A protein surface built from β-strands poses a problem of both geometry and chemistry. A binder must align with the available backbone groups, cover the nonpolar side chains between them, and accommodate the charges nearby, which at this site are acidic. The target is a DUF2829 domain-containing protein from Bacteroidales, and the binder is a nanobody of 126 residues.

Target sequence: MKSERAEAYINANEMDAAYLVDKDGCGWAVIGIHQARKAVELAEQEAEERVYEKLTRWNDPKNRPPYGLWVLMKVFRIGGEPIYAGSFELGNVWVTEGGLVFTDDAENDDEYVVGWREIL

Starting nanobody: QVQLQESGGGLVQAGGSLRLSCAASERLSSRDPMGWFRQGPGKEREFAAAIIGSEGYTYYADSVKGRFTISRDNDKNTVYLQMNSLKPDDTAVYYCAAAPFRSGFLIGDEGSYDYWGQGTQVTVSS

Structure prediction before any mutation:
């Protein structure tokens, strides 16, 4: 995927009046080395931001993991959001390593799963 | 108000098998957890096995894994405990227990279960 941020910078700073022309009359558009380095910096910054978002993102519990897949689950609880290791199981139930159970129907529940991610 | 009735207890030789049944007097949701606890002579009541959820997720105490199998017949509101390779240490009163399906349920904790049977004696002779 191209960096939109870098592409926008290049387009805004392209030297329209400057071409390199070969002996056959073919031309190339150019940019300065300083602008090229800035475009690379913007692309790197954008890539770092995407990685950070991916590493900190929790999957929506409505988008359930495969049954039996070992996951981390984040649970809403008054006073905090504890994290458990466990799985989503047949019968639409979250079961933790220690045998604690959360339903997929959290109407008026004090505790329910708000996110999950695969354990790598 | 749910009544649970165990049956199938008795005397069996070590290495033998026995099948317990627990019938509920009125409908439980097919999702509602049902399980078995046991209390040996001079011991505290301990978790043995449970089945939870509409598809029957099973959970076992380490002491019975591989020897005991829990199953459920939702049409009859009945849960079964097949006990194989029985040992004298399996001698106990076996209690059926159940609870409404809810978040915060702790499978191995007797305090999470709302309904209890009267118990059935299983005696394993050496």
């Amino acid at each position: 995927m191209k960096s939109e941020r870098a592409e926008a910078y290049i387009n805004a700073n392209e030297m329209d009046a400057a071409y390199l022309v070969d002996k056959d009359g073919c031309g190339w558009a150019v940019i300065g080395i300083h602008q090229a380095r800035k475009a690379v910096e913007l692309a790197e910054q954008e890539a770092e931001e995407r990685v950070y978002e991916k590493l900190t993102r929790w999957n929506d519990p409505k988008n359930r993991p495969p049954y039996g897949l070992w996951v981390l689950m984040k649970v809403f609880r008054i006073g905090g959001e504890p994290i458990y290791a466990g799985s989503f199981e047949l019968g639409n139930v979250w079961v933790t390593e220690g045998g604690l159970v959360f339903t997929d129907d959290a109407e008026n529940d004090d505790e329910y799963v708000v996110g999950w991610r695969e354990i790598l | 108000q749910v009544q649970l009735q165990e049956s199938g207890g008795g005397l069996v030789q070590a290495g033998g098998s026995l099948r317990l049944s627990c019938a509920a007097s009125e409908r439980l949701s097919s999702r509602d957890p049902m399980g078995w606890f046991r209390q040996g002579p001079g011991k505290e009541r301990e978790f043995a096995a449970a089945i939870i959820g509409s598809e029957g997720y099973t959970y076992y105490a380490d002491s019975v894994k591989g020897r005991f199998t829990i199953s459920r017949d939702n049409d009859k509101n009945t849960v079964y405990l097949q006990m194989n390779s029985l040992k004298p240490d399996d001698t106990a009163v076996y209690y059926c227990a159940a609870a409404p399906f809810r978040s915060g349920f702790l499978i191995g904790d007797e305090g999470s279960y709302d309904y209890w049977g009267q118990g059935t004696q299983v005696t394993v002779s050496s």

All structures and binding outcomes here are computed estimates, and none has been measured. Residues are numbered sequentially along each chain, without an antibody numbering scheme.

In the starting model, the binder's CDR3 loop forms backbone hydrogen bonds with target Gly99 and Val101, while CDR2 lies against target Glu89 to Gly91, Val95 and Val101. Each variant is made from the current lead, the best design so far, and compared with it.

Binder Gly104 shares a backbone hydrogen bond with target Val101. Gly104→Arg yields a binder predicted to grip the target far less firmly than the starting design does. No reliable pose emerges, possibly because a long side chain cannot fit where the backbones meet.

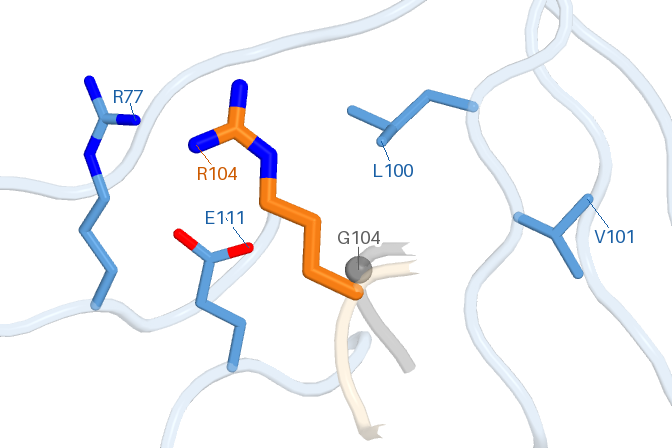
Gly104→Arg near target Leu100, Val101 and Glu111, with the old residue in gray, the new in orange and target residues in blue. These views use one predicted model apiece and draw its polar contacts as dashes; the text follows the consensus of the predictions, so the two can differ.

Gly104→Ala adds just a methyl group to the same partner of target Val101. This binder is predicted to underperform the current lead. Its placement is uncertain, which suggests that even a methyl crowds the site or disfavors a backbone conformation open to glycine.

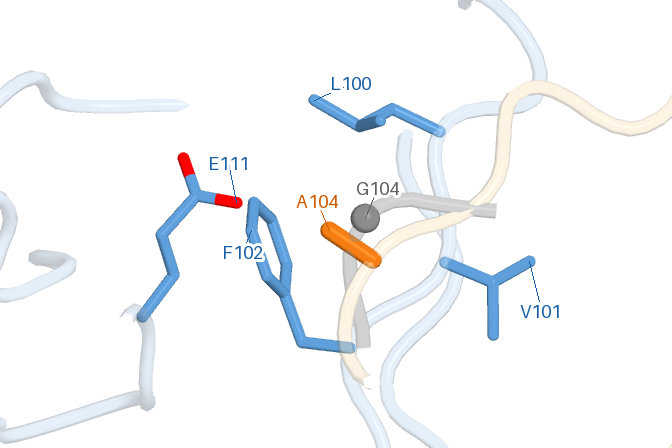
Gly104→Ala beside target Leu100, Val101 and Phe102.

The mutation Tyr57→Arg replaces a CDR2 ring that rests against target Glu89 and Val95. The computed outcome for binding is a decline. Arginine could in principle pair with the glutamate, but the model settles on no clear pose, and the lost ring may matter more than the added charge.

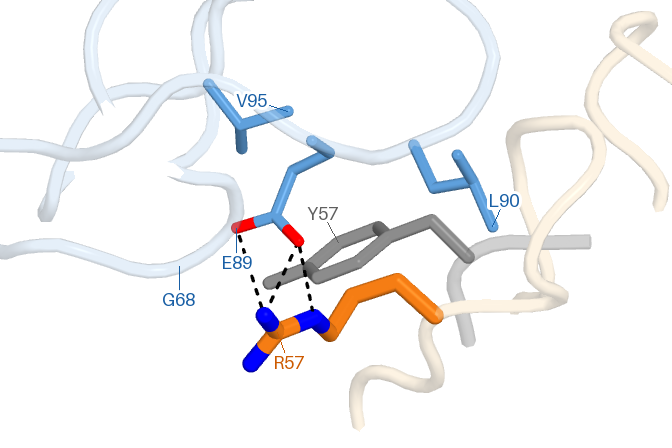
Tyr57→Arg with target Glu89, Leu90 and Val95.

Binder Pro33, in CDR1, has no consistent contact with the target. Predicted binding after Pro33→Ala is stronger, and this variant becomes the current lead. Alanine makes no lasting contact either, and binder Glu55 loses its packing against target Leu90. The contacts do not explain the gain, although removing proline's constraint may let the loops settle differently.

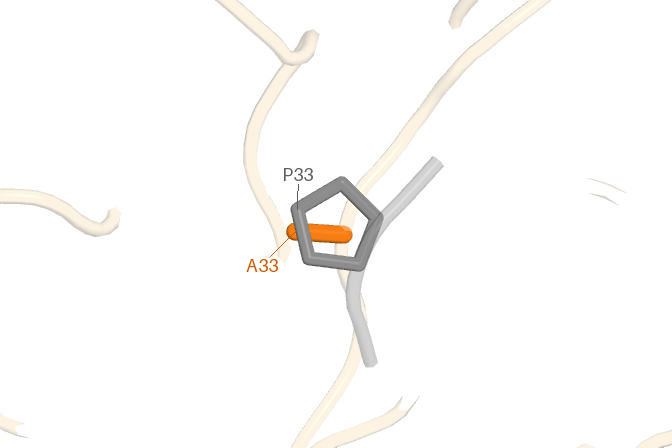
Pro33→Ala, with no target residue near enough to be drawn.

In CDR3 of this lead, Ser103 hydrogen-bonds to the backbone of target Thr103 and Glu111 and touches Thr103 and Asp109. If Ser103→Met is applied, binding is expected to fall sharply. No dependable pose is found; methionine lacks the hydroxyl and is probably too long for this polar niche.

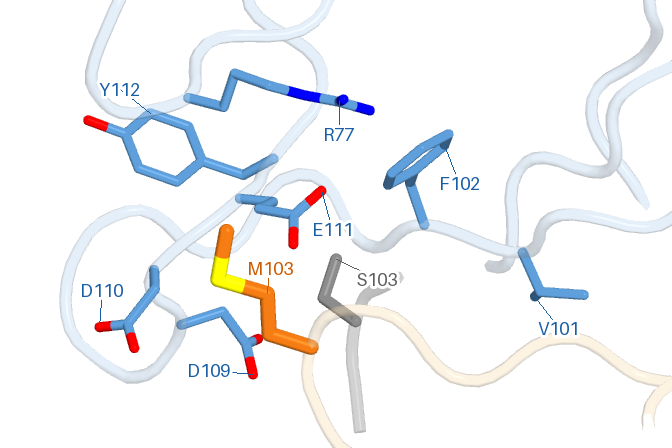
Ser103→Met laid onto the earlier design's pose, near target Phe102, Asp109 and Glu111.

Ser103→Arg puts a positive charge in place of the serine that adjoins target Thr103 and Asp109. The variant shows a large loss in predicted affinity. It cannot be placed with confidence, so attraction to the acidic loop apparently fails to make up for serine's fit.

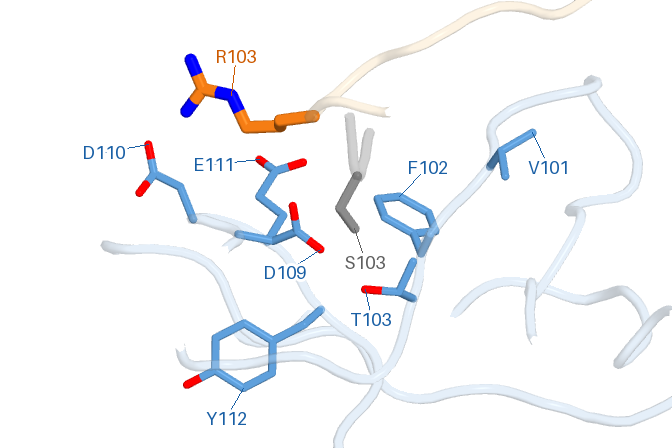
Ser103→Arg among target Thr103, Asp109, Asp110 and Glu111.

Binder Glu55, in CDR2, lies against target Gly91 and hydrogen-bonds to its backbone. Glu55→Arg gives a binder modelled to hold the target much less firmly than the current lead does. Its pose is unresolved. A carboxylate can accept a hydrogen bond from a backbone NH and arginine's side chain cannot, which may account for the loss.

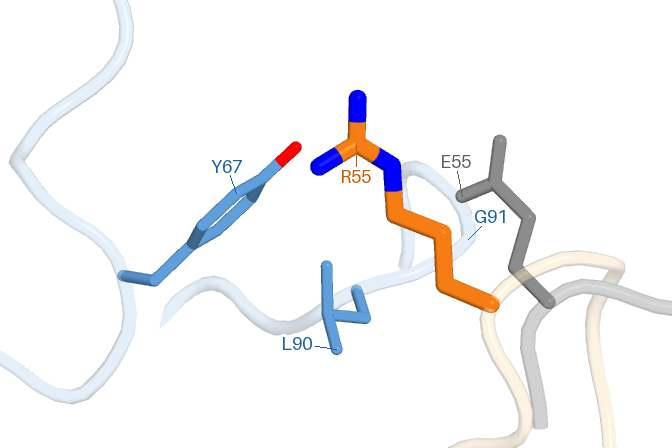
Glu55→Arg superimposed on the earlier design's pose, with target Tyr67, Leu90 and Gly91.

Ser103→Gly removes the side chain that reaches the backbone of target Thr103 and Glu111. In the prediction, this binder falls short of the current lead. Glycine's backbone hydrogen-bonds to target Asp109, and binder Phe101 gains contact with target Phe102, but these seem not to replace the hydroxyl's bonds.

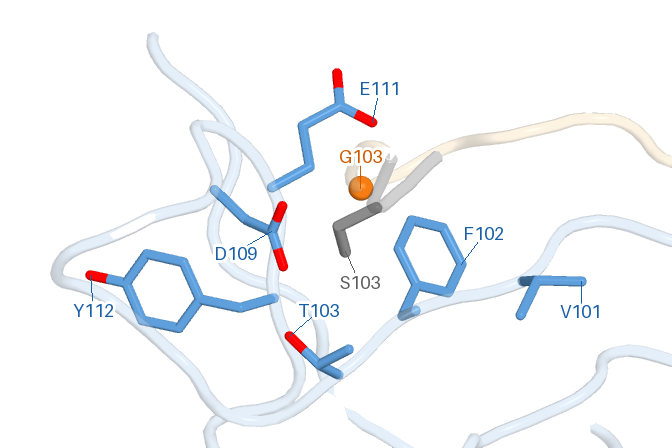
Ser103→Gly beside target Thr103, Asp109 and Glu111.

The mutation Gly104→Phe places an aromatic ring on the residue paired with target Val101. The predicted result is a steep decline in binding. No convincing pose remains, consistent with a lack of room despite the nonpolar neighbors.

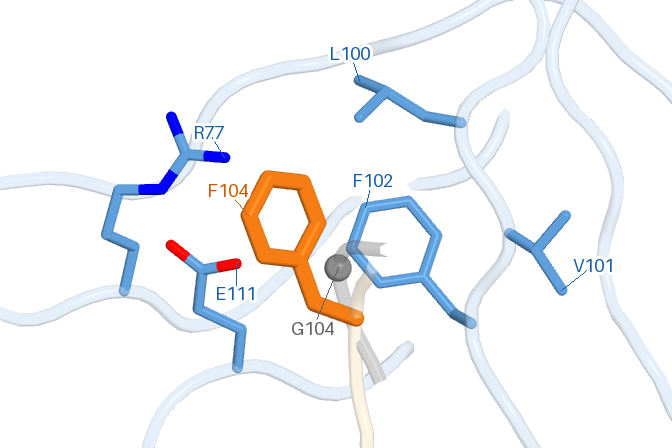
Gly104→Phe with target Leu100, Val101 and Phe102.

Ser103→Trp introduces the largest side chain where serine meets target Thr103, Asp109 and Glu111. Computed binding is much weaker. The complex has no well-defined arrangement, probably because the indole cannot occupy a space suited to a hydroxyl.

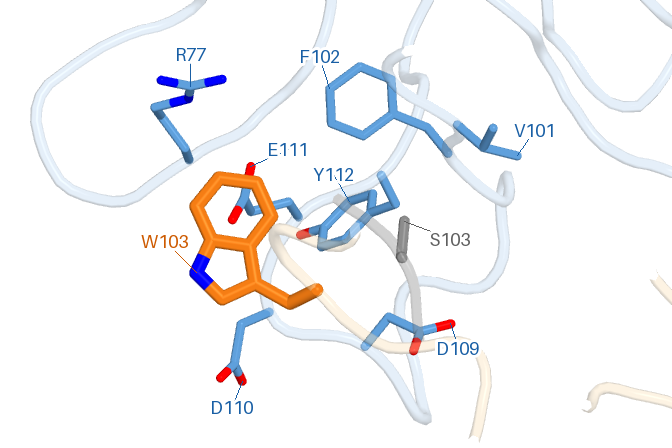
Ser103→Trp laid onto the earlier design's pose, near target Arg77, Asp109 and Tyr112.

If Ser103→Lys is applied, exchanging the hydroxyl bonded to target Thr103 and Glu111 for a flexible amine, binding is predicted to drop steeply. The model offers no trustworthy pose. As with arginine, complementary charge seems unable to rescue a long side chain here.

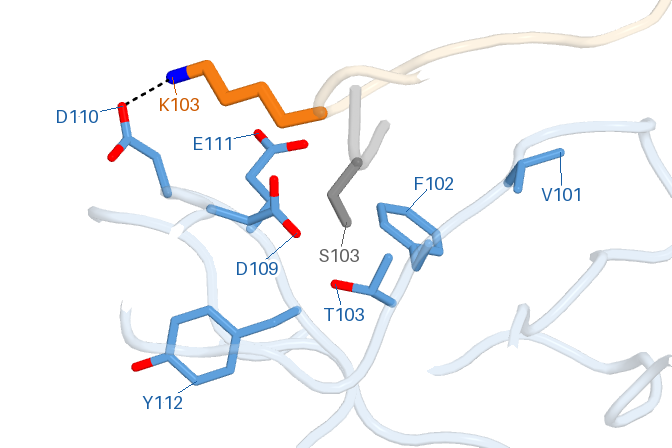
Ser103→Lys among target Asp109, Asp110 and Glu111.

Tyr57→Phe removes the hydroxyl from the binder ring that covers target Glu89 and Val95. The variant shows a gain in computed affinity and becomes the current lead, retaining Ala33. Phenylalanine touches the same residues. Taken with the arginine result, this suggests that the ring does the useful work, while the hydroxyl may cost more to desolvate than it returns.

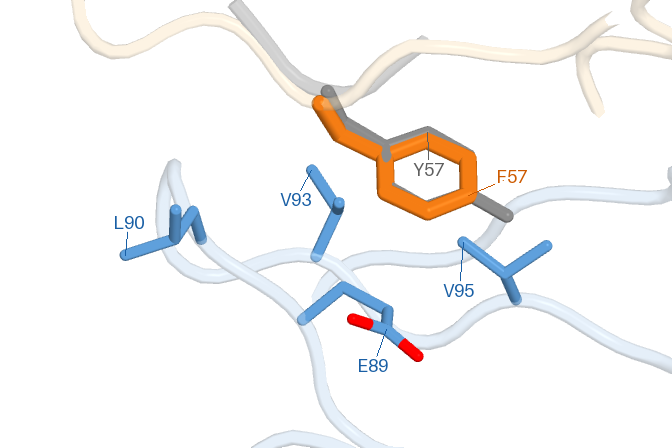
Tyr57→Phe with target Glu89, Val93 and Val95.

Binder Ser103 now touches target Phe102, Thr103 and Asp109, and still bonds to the backbone of Thr103 and Glu111. Ser103→Pro yields a binder expected to grip far less firmly than the current lead. Proline rests against target Asp109 and Glu111 without those hydrogen bonds. Binder Phe101 trades contact with target Val93 for Phe102, and binder Tyr59 and Ile107 lose their packing against target Gly99, so the rigid ring may disturb the wider interface.

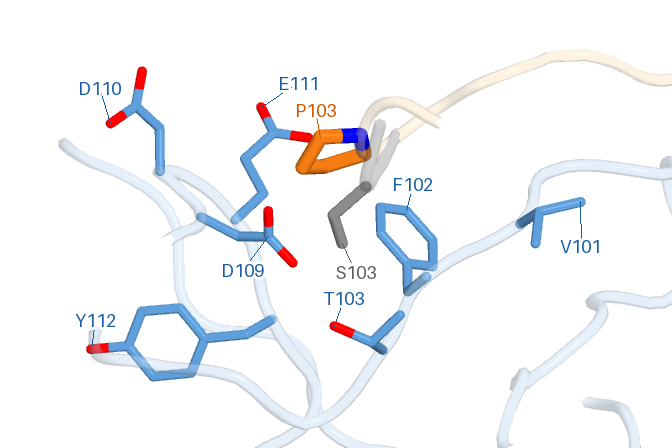
Ser103→Pro beside target Thr103, Asp109 and Glu111.

Ser103→Phe sets a nonpolar ring where serine meets target Phe102, Thr103, Asp109 and Glu111. This binder is predicted to trail the current lead by a wide margin. Its position on the target is uncertain, and added bulk with lost hydrogen bonding is again the likely cause.

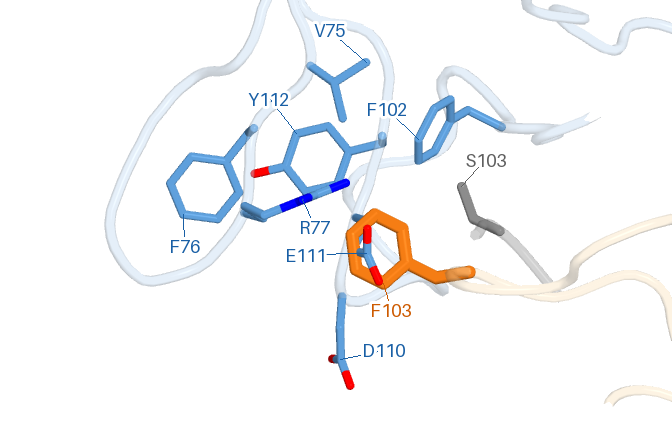
Ser103→Phe superimposed on the earlier design's pose, near target Arg77, Phe102 and Glu111.

The mutation Ile52→Leu moves the branch point of a CDR2 side chain that contacts target Val101. The modelled outcome for binding is an improvement, and Leu52 joins Ala33 and Phe57 in the current lead. Leucine keeps the Val101 contact. Binder Arg31 gains packing against target Thr103 and a salt bridge to target Asp104, and binder Tyr59 gains a hydrogen bond to the backbone of target Glu97, while binder Ser103 stops packing against Thr103. A small shift in how the nanobody sits may bring these new partners together.

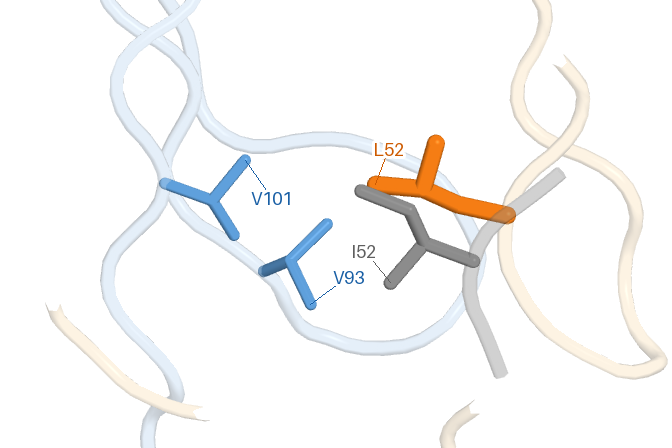
Ile52→Leu with target Val93 and Val101.

Gly104→Tyr adds a phenol to the binder residue whose backbone pairs with target Val101. Predicted binding is far weaker than that of the current lead. As with the other replacements of this glycine, no reliable pose appears, pointing again to limited space or backbone strain.

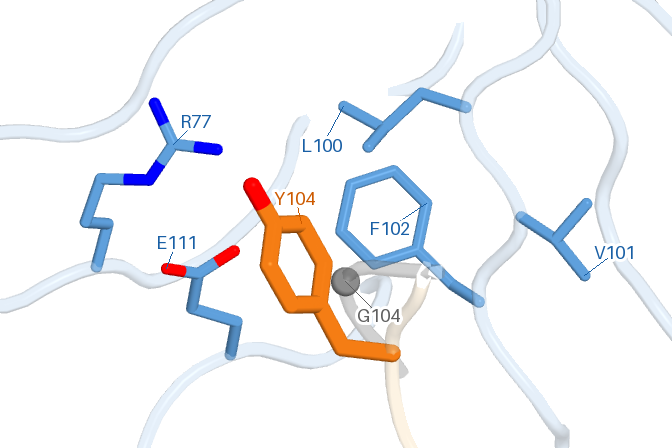
Gly104→Tyr near target Arg77, Leu100 and Val101.

Binder Ile107, in CDR3, shares a backbone hydrogen bond with target Gly99 and lies against Gly99 and Val101. If Ile107→Phe is applied, binding is expected to go down. Phenylalanine keeps these contacts, and binder Ser103 regains packing against target Thr103. However, binder Arg31 loses its contacts with target Thr103 and Asp104, and binder Tyr59 loses a hydrogen bond to the Gly99 backbone. The larger ring may fit locally while nudging the rest of the binder out of position.

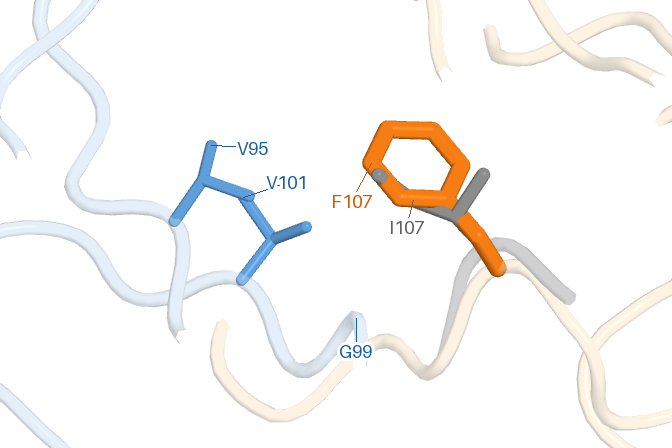
Ile107→Phe with target Val95, Gly99 and Val101.

The best design overall carries Pro33→Ala, Tyr57→Phe and Ile52→Leu. It is predicted to bind far better than the starting nanobody, and its interface is modelled with confidence.

Final sequence: QVQLQESGGGLVQAGGSLRLSCAASERLSSRDAMGWFRQGPGKEREFAAAILGSEGFTYYADSVKGRFTISRDNDKNTVYLQMNSLKPDDTAVYYCAAAPFRSGFLIGDEGSYDYWGQGTQVTVSS

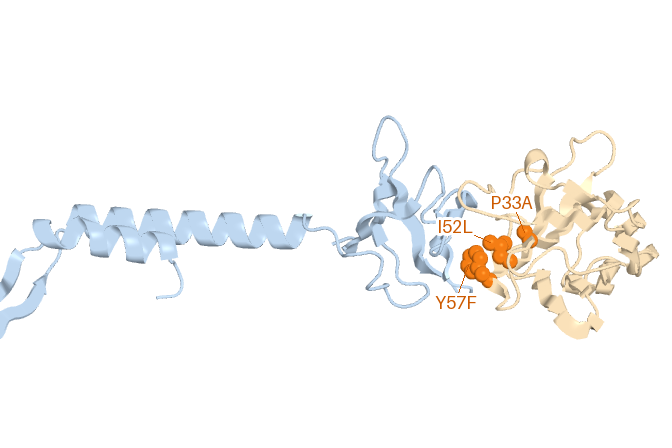
The whole final complex, with the target in pale blue, the binder in pale orange and the side chains that differ from the start as orange spheres.

The predictions favor a binder whose CDR3 backbone pairs with the target strand, with Gly104 and Phe105 bonding to target Val101 and Ile107 to target Gly99. Binder Phe101, Phe105, Leu106 and Ile107 supply nonpolar cover around these bonds. Position 104 does best as glycine, and position 103 as serine, whose small hydroxyl reaches target Thr103 and Asp109 in the final model.

Around this core, the models prefer binder leucine at 52 against target Val101, phenylalanine at 57 against target Glu89 and Val95, glutamate over arginine at 55, and alanine over proline at 33. Binder Arg31 adds salt bridges to target Asp104 and Asp105, and binder Tyr59 bonds to the target backbone, although neither is tested by mutation. The predictions argue against a side chain at binder position 104, bulk or proline at 103, phenylalanine at 107, and replacing a well-fitted residue with a positive one merely because the target is acidic nearby.